# Tuning a Minibinder Against a Putative Transcription Regulator

The target is a putative transcription regulator from Gammaproteobacteria, or possibly one domain of it. The site is mostly helical and lies near its N-terminus.

Target sequence: MVSKEADIRNAIWQLAFQFKVSSKKAIRQYGLPLNGMHVRILHMIDATPACTANRIVLASGRDKAQITRLLKELESMSLIQRTPNPDDKRSQIVSLSEKGEALMARAREAEQDVVTRLLKGMKKDEIDTFVGLAGRMLDNLREE

Starting binder, a 63-residue minibinder with two helices: MTEEEKEDLKLIIAFNALARQLKILQKKIDEEKSEKIKKKYEKAFEKVEKKFINVAKAFLKMP

In silico complex, binder last:
């Protein structure tokens, strides 16, 4: 018999893989012209008051040239805007445009649709149990 | 179709095929009464599982 550890390992890999497949498909089906890195940068901008390009570079762990290119792409799509930083003339505040905010709302809906499909036919008690067990597994990994 | 999309499709096809092979081998292991034959299926399962994990890592961009 295949071990319970192998069962769990394979289930985790399949779930992660299929979640990414479904998420990429949903983004394309919503007509979002963005890759995952664009979406991640937009989330950082939305979540960071007075966000600057340097904040994004530091938070992402990616090199400055790559972030600069991605920001230029987002700006060319009119998804972000730059304004003067009243606290630091050497930098500009990067924020979502009105179009960027609308696109982020559509991206959130696409992701929610994936989660809704993932949970199809599951009862609330089953979902609560899975979340609780996943939390215990995550706590075990952190105790290292 | 972009180059990224073509590569994704190759990985998706490979992953799905490997996942099916694991399921078939798991059923054969569960049903087999001969320990000698069961051990052959278990060895095959391990080989397929290694490939399955490597494809998943490539698609998820993990080390």
């Amino acid at each position: 018999m295949v071990s319970k550890e192998a069962d769990i390992r394979n289930a985790i890999w399949q779930l992660a893989f299929q979640f990414k497949v479904s998420s990429k498909k949903a983004i394309r089906q919503y007509g979002l012209p963005l890759n995952g890195m664009h979406v991640r940068i937009l989330h950082m901008i939305d979540a960071t008051p007075a966000c600057t390009a340097n904040r994004i570079v530091l938070a992402s762990g990616r090199d400055k040239a790559q972030i600069t290119r991605l920001l230029k792409e987002l700006e060319s799509m009119s998804l972000i805007q730059r304004t003067p930083n009243p606290d630091d003339k050497r930098s500009q505040i990067v924020s979502l445009s009105e179009k960027g905010e609308a696109l982020m709302a559509r991206a959130r809906e696409a992701e929610q649709d994936v989660v809704t499909r993932l949970l199809k036919g599951m009862k609330k008690d089953e979902i609560d149990t899975f979340v609780g067990l996943a939390g215990r597994m995550l706590d075990n990994l952190r105790e290292e | 179709m972009t180059e990224e999309e073509k590569e994704d499709l190759k990985l998706i096809i490979a992953f799905n095929a490997l996942a099916r092979q694991l399921k078939i081998l798991q059923k054969k292991i569960d049903e087999e009464k001969s320990e000698k034959i069961k051990k052959k299926y278990e060895k095959a399962f391990e080989k397929v599982e290694k490939k399955f994990i490597n494809v998943a890592k490539a698609f998820l961009k993990m080390p």

The site combines exposed hydrophobic residues (Trp13, Phe17, Val21) with charged ones (Asp7, Arg9, Lys20, Lys24, Arg28). Each binder mutant is built from, and compared with, the best design so far, called the baseline. All structures and binding effects are computed rather than measured, so they may be mistaken.

## 1. E5W

In silico, the affinity of E5W is on par with the baseline. Glu5, in the binder's first helix, only grazes the target's Arg28, whereas tryptophan rests against it. The added contact brings no evident benefit, and the mutation is set aside.

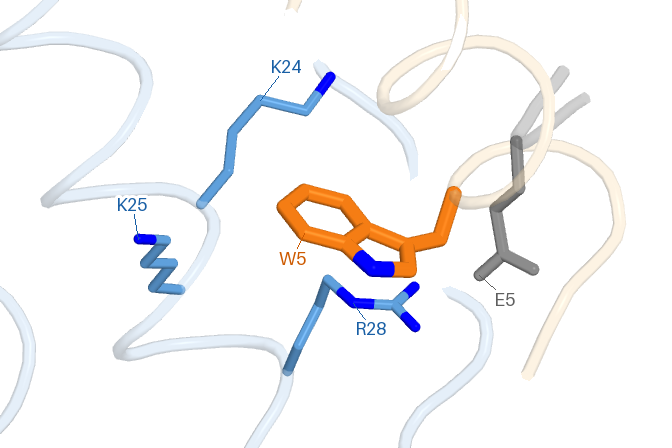
E5W near the target's Lys24, Lys25 and Arg28, with the old side chain gray, the new one orange and target residues blue. Throughout, dashed lines are the polar contacts of just the one model drawn; a bond that most other predictions lack is treated as absent in the text.

## 2. L11Q and F52K

In a word, the prediction for L11Q with F52K is worse. Leu11 in the first helix scarcely reaches the target's Phe17, while Phe52 in the second lies against its Asn10, Trp13 and Gln14. The mutant has no reliably modelled pose. Trading that aromatic ring for a charge is a plausible cause, but neither mutation is tested alone.

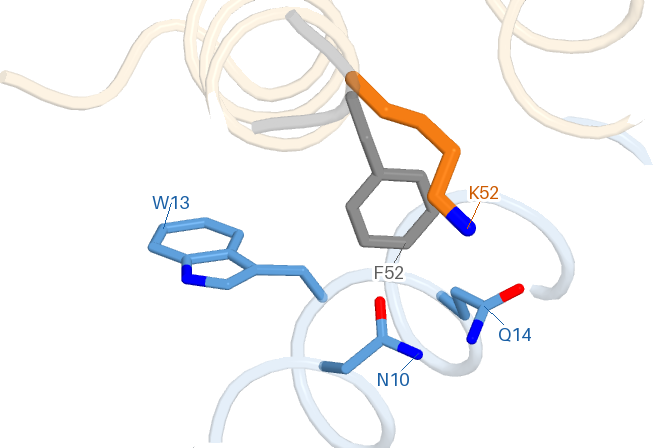
F52K with the target's Asn10, Trp13 and Gln14.

## 3. F15W and F59W

Set against the baseline, the F15W/F59W mutant is a weaker predicted binder. Phe15 in the first helix contacts the target's Gln14 and Phe17; Phe59 in the second contacts its Phe17, Lys20, Val21 and Lys24. Tryptophans may be too bulky here, though the mutant's pose is too uncertain to tell.

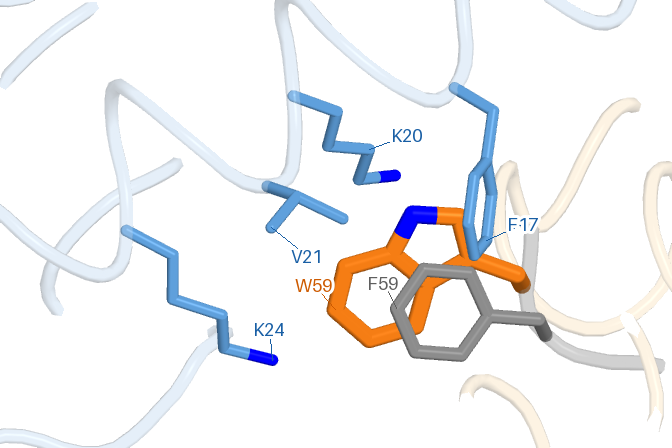
F59W with the target's Phe17, Lys20, Val21 and Lys24.

## 4. A56V

With A56V, computed affinity declines. Ala56, in the second helix, sits against the target's Trp13. No dependable pose emerges for valine, whose branched side chain may need more room than this spot offers.

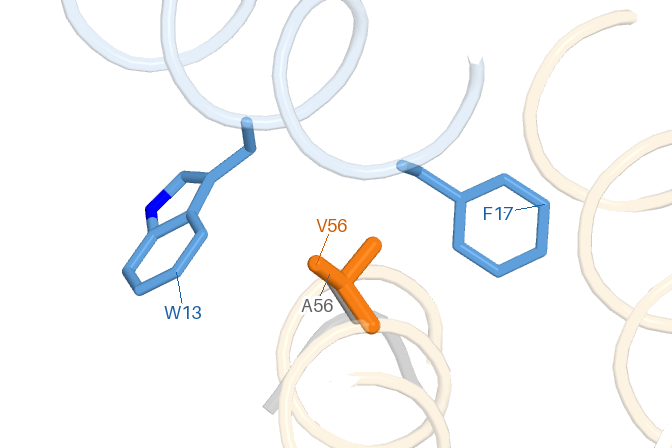
A56V beside the target's Trp13 and Phe17.

## 5. F59W

The predicted verdict on F59W alone is worse. Phe59 packs against four target residues and makes a backbone hydrogen bond to the target's Lys20, while the mutant again cannot be placed with confidence. This mutation suffices to do harm, perhaps because the pocket cannot accommodate the larger ring.

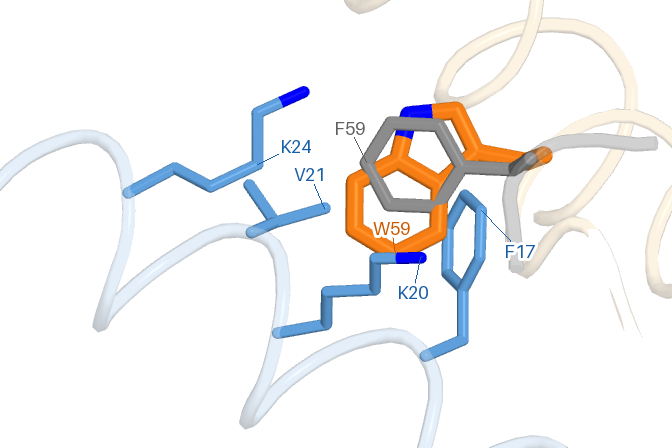
F59W among the target's Phe17, Lys20, Val21 and Lys24.

## 6. Q26K

The Q26K mutant is expected to bind more strongly than the baseline. Gln26, in the first helix, touches the target's Val2 and hydrogen-bonds to its Asp7. Lysine keeps the Val2 contact and loses the hydrogen bond, but a positive charge near the aspartate may more than compensate. Q26K joins the baseline.

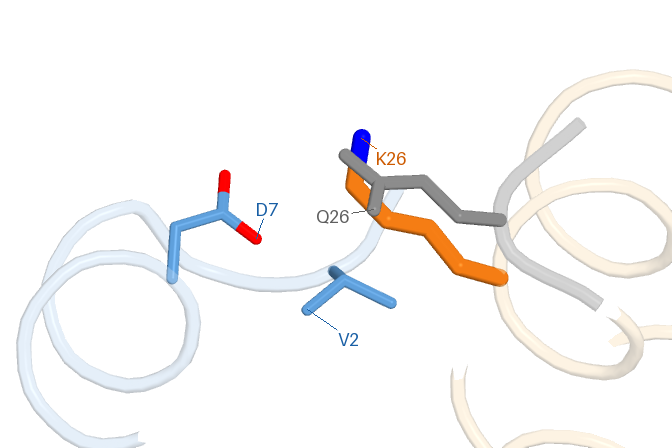
Q26K with the target's Val2 and Asp7.

## 7. A19V

Modelled affinity improves with A19V. Ala19, in the first helix, barely reaches the target's Gln14; valine packs against it, apparently filling a gap.

The binder's C-terminal contacts also shift. Leu60 and Met62 gain backbone hydrogen bonds to the target's Lys20, and Pro63 gains one to its Lys24, while Met62 leaves the target's Trp13. A19V is carried forward.

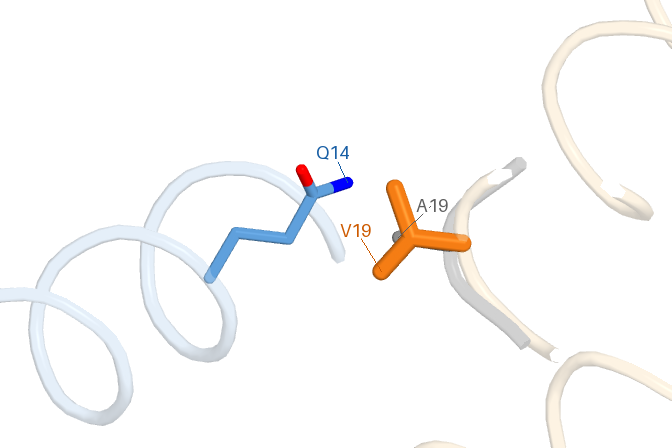
A19V next to the target's Gln14.

## 8. F15I

For F15I, the prediction is far worse. Phe15 spans the target's Gln14 and Phe17, but isoleucine reaches only Phe17. A broad, flat ring seems necessary to cover both, and Phe15 stays.

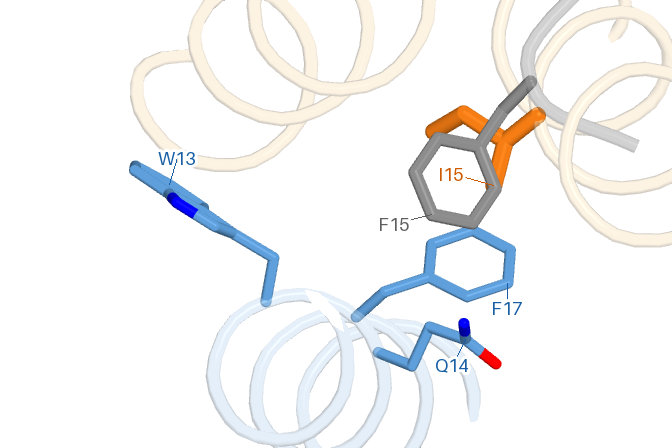
F15I with the target's Trp13, Gln14 and Phe17.

## 9. E5W and M62R

Compared with the baseline, the E5W/M62R mutant is a stronger predicted binder. Glu5 by now forms a salt bridge with the target's Arg28; tryptophan gives this up but keeps the packing. In the binder's tail, Arg62 retains methionine's backbone hydrogen bond to the target's Lys20, though it brings a like charge near the target's Lys24.

Elsewhere, the binder's Asp8 and Phe59 gain packing against that Lys24, Pro63 moves from the target's Gly36 to Asn35, and the binder's Glu4 and Asp8 each lose a salt bridge. These mixed changes do not clearly explain the gain. Both mutations enter the baseline.

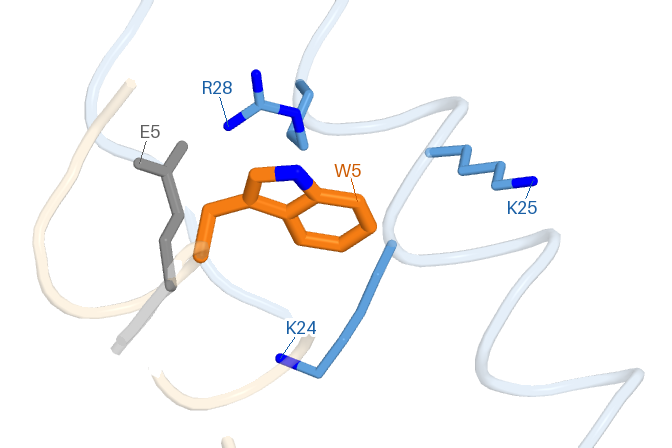
E5W alongside the target's Lys24, Lys25 and Arg28.

## 10. A56I

In silico, affinity falls sharply with A56I. Isoleucine adds the target's Phe17 to alanine's contact with Trp13, and some new contacts form nearby. However, the binder's Val19, Phe52 and Ile53 lose the target's Gln14, Trp13 and Arg9, respectively. Together with A56V, this suggests that bulk here pushes neighboring residues out of place.

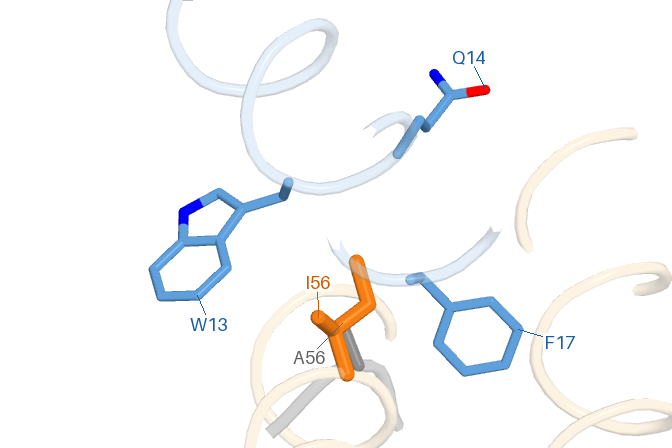
A56I with the target's Trp13, Gln14 and Phe17.

## 11. W5Q

The computed effect of W5Q is best described as neutral. Glutamine lies against the target's Arg28 as tryptophan does, so an aromatic ring appears unnecessary. This hints that M62R contributes to the earlier gain, although it is never tested alone. The baseline keeps Trp5.

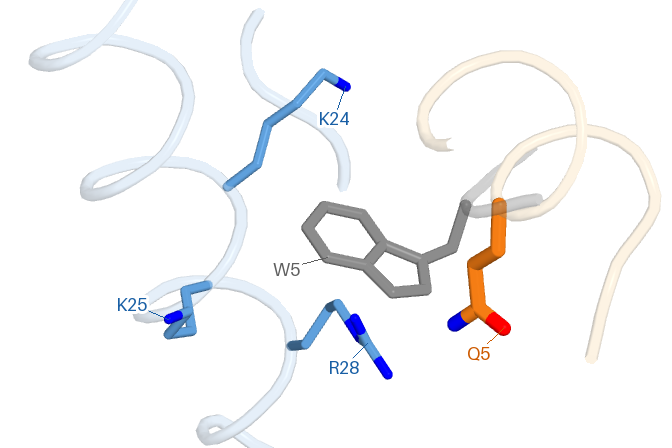
W5Q near the target's Lys24, Lys25 and Arg28.

## 12. L60Y

The L60Y mutant is predicted to bind more weakly than the baseline. Leu60, at the end of the second helix, nestles among the target's Trp13, Ala16 and Lys20. Tyrosine keeps only the backbone hydrogen bond to Lys20, and the binder's Lys26 and Ile53 also lose packing. The longer, rigid side chain probably does not fit this niche.

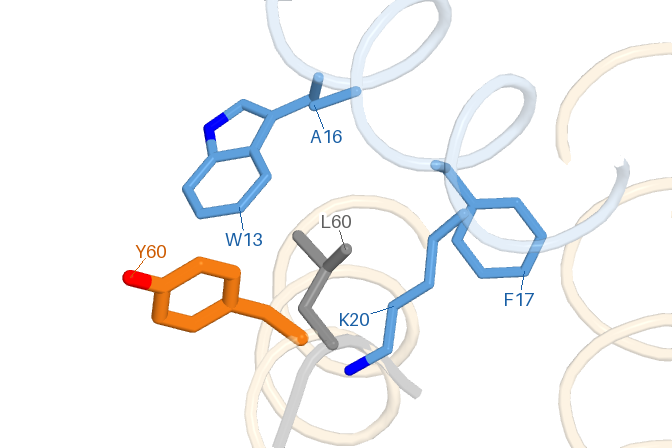
L60Y with the target's Trp13, Ala16, Phe17 and Lys20.

## 13. K26M

Calculated affinity drops with K26M. In the current baseline, Lys26 both touches the target's Val2 and forms a salt bridge with its Asp7. Methionine preserves only the Val2 contact. Since both uncharged residues tried here fare worse than lysine, the charge is its likely advantage.

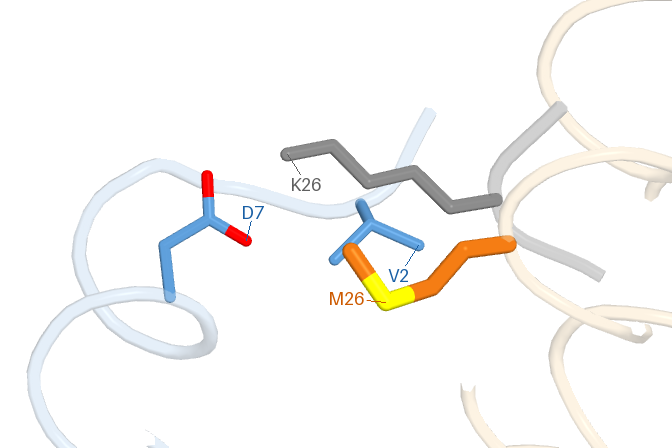
K26M beside the target's Val2 and Asp7.

## 14. I12L

Summed up briefly, I12L is far worse in the model. Ile12, in the first helix, packs against the target's Phe17 and Val21, and so does leucine. Small shifts elsewhere, including the binder's Asp8 losing its packing on the target's Lys24, hardly account for so large a penalty. The position of the side chain's branch may matter.

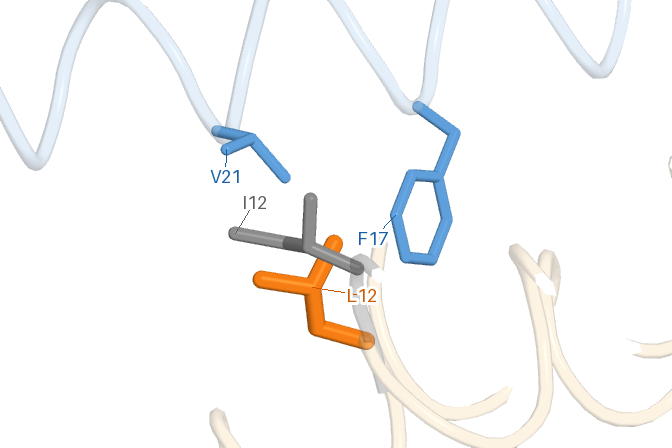
I12L against the target's Phe17 and Val21.

## 15. I12A

Relative to the baseline, I12A is a much weaker predicted binder. Alanine still touches the target's Phe17 but no longer reaches Val21, presumably leaving a hydrophobic gap. Taken with I12L, this suggests that both size and shape count here.

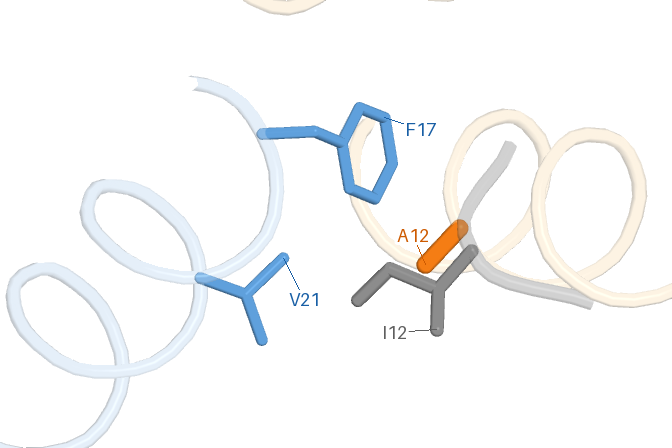
I12A with the target's Phe17 and Val21.

## 16. L22F

Predicted affinity declines with L22F. Leu22, in the first helix, just brushes the target's Asn10, while phenylalanine packs against it. A nonpolar ring may gain little from this polar amide, and the binder's Asp8 loses its packing on the target's Lys24. The cause remains uncertain, and Leu22 stays.

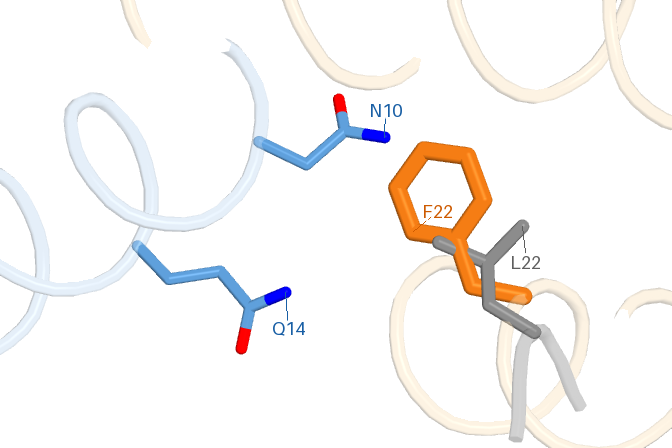
L22F near the target's Asn10 and Gln14.

## What the target wants from a binder

The best design is the mutant from step 9, carrying E5W, A19V, Q26K and M62R. It is predicted to bind far better than the starting design, with a confidently modelled interface.

Final sequence: MTEEWKEDLKLIIAFNALVRQLKILKKKIDEEKSEKIKKKYEKAFEKVEKKFINVAKAFLKRP

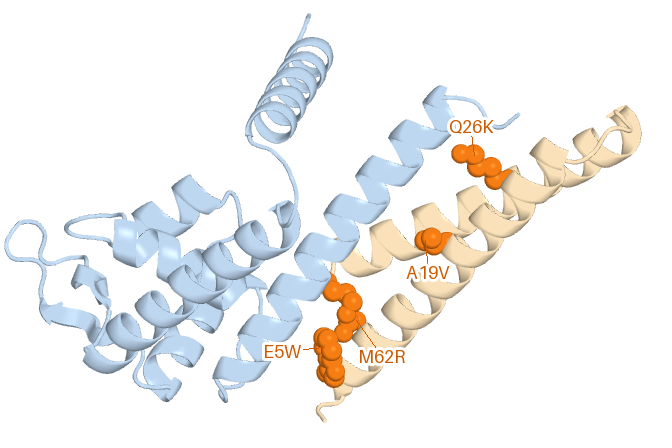
The final complex, with the target pale blue, the binder pale orange and side chains that differ from the start as orange spheres.

The predictions favor a closely fitted hydrophobic core over the target's Trp13, Phe17 and Val21. On the binder, this means branched isoleucine at 12, phenylalanine rings at 15, 59 and probably 52, a small alanine at 56 and leucine at 60. Valine at 19 usefully extends the packing to the target's Gln14.

Around that core, they favor a positive charge at binder position 26, facing the target's Asp7. The binder's Asp8 and Glu49 pair with the target's Lys24 and Arg9, and its C-terminal backbone hydrogen-bonds to the target's Lys20 and Lys24, though these contacts are not tested separately. Position 5 is tolerant, and Arg62 is supported only as part of a pair.

The changes to avoid, according to the models, are extra bulk at 22, 56, 59 or 60, a smaller or reshaped side chain at 12 or 15, and loss of the charge at 26.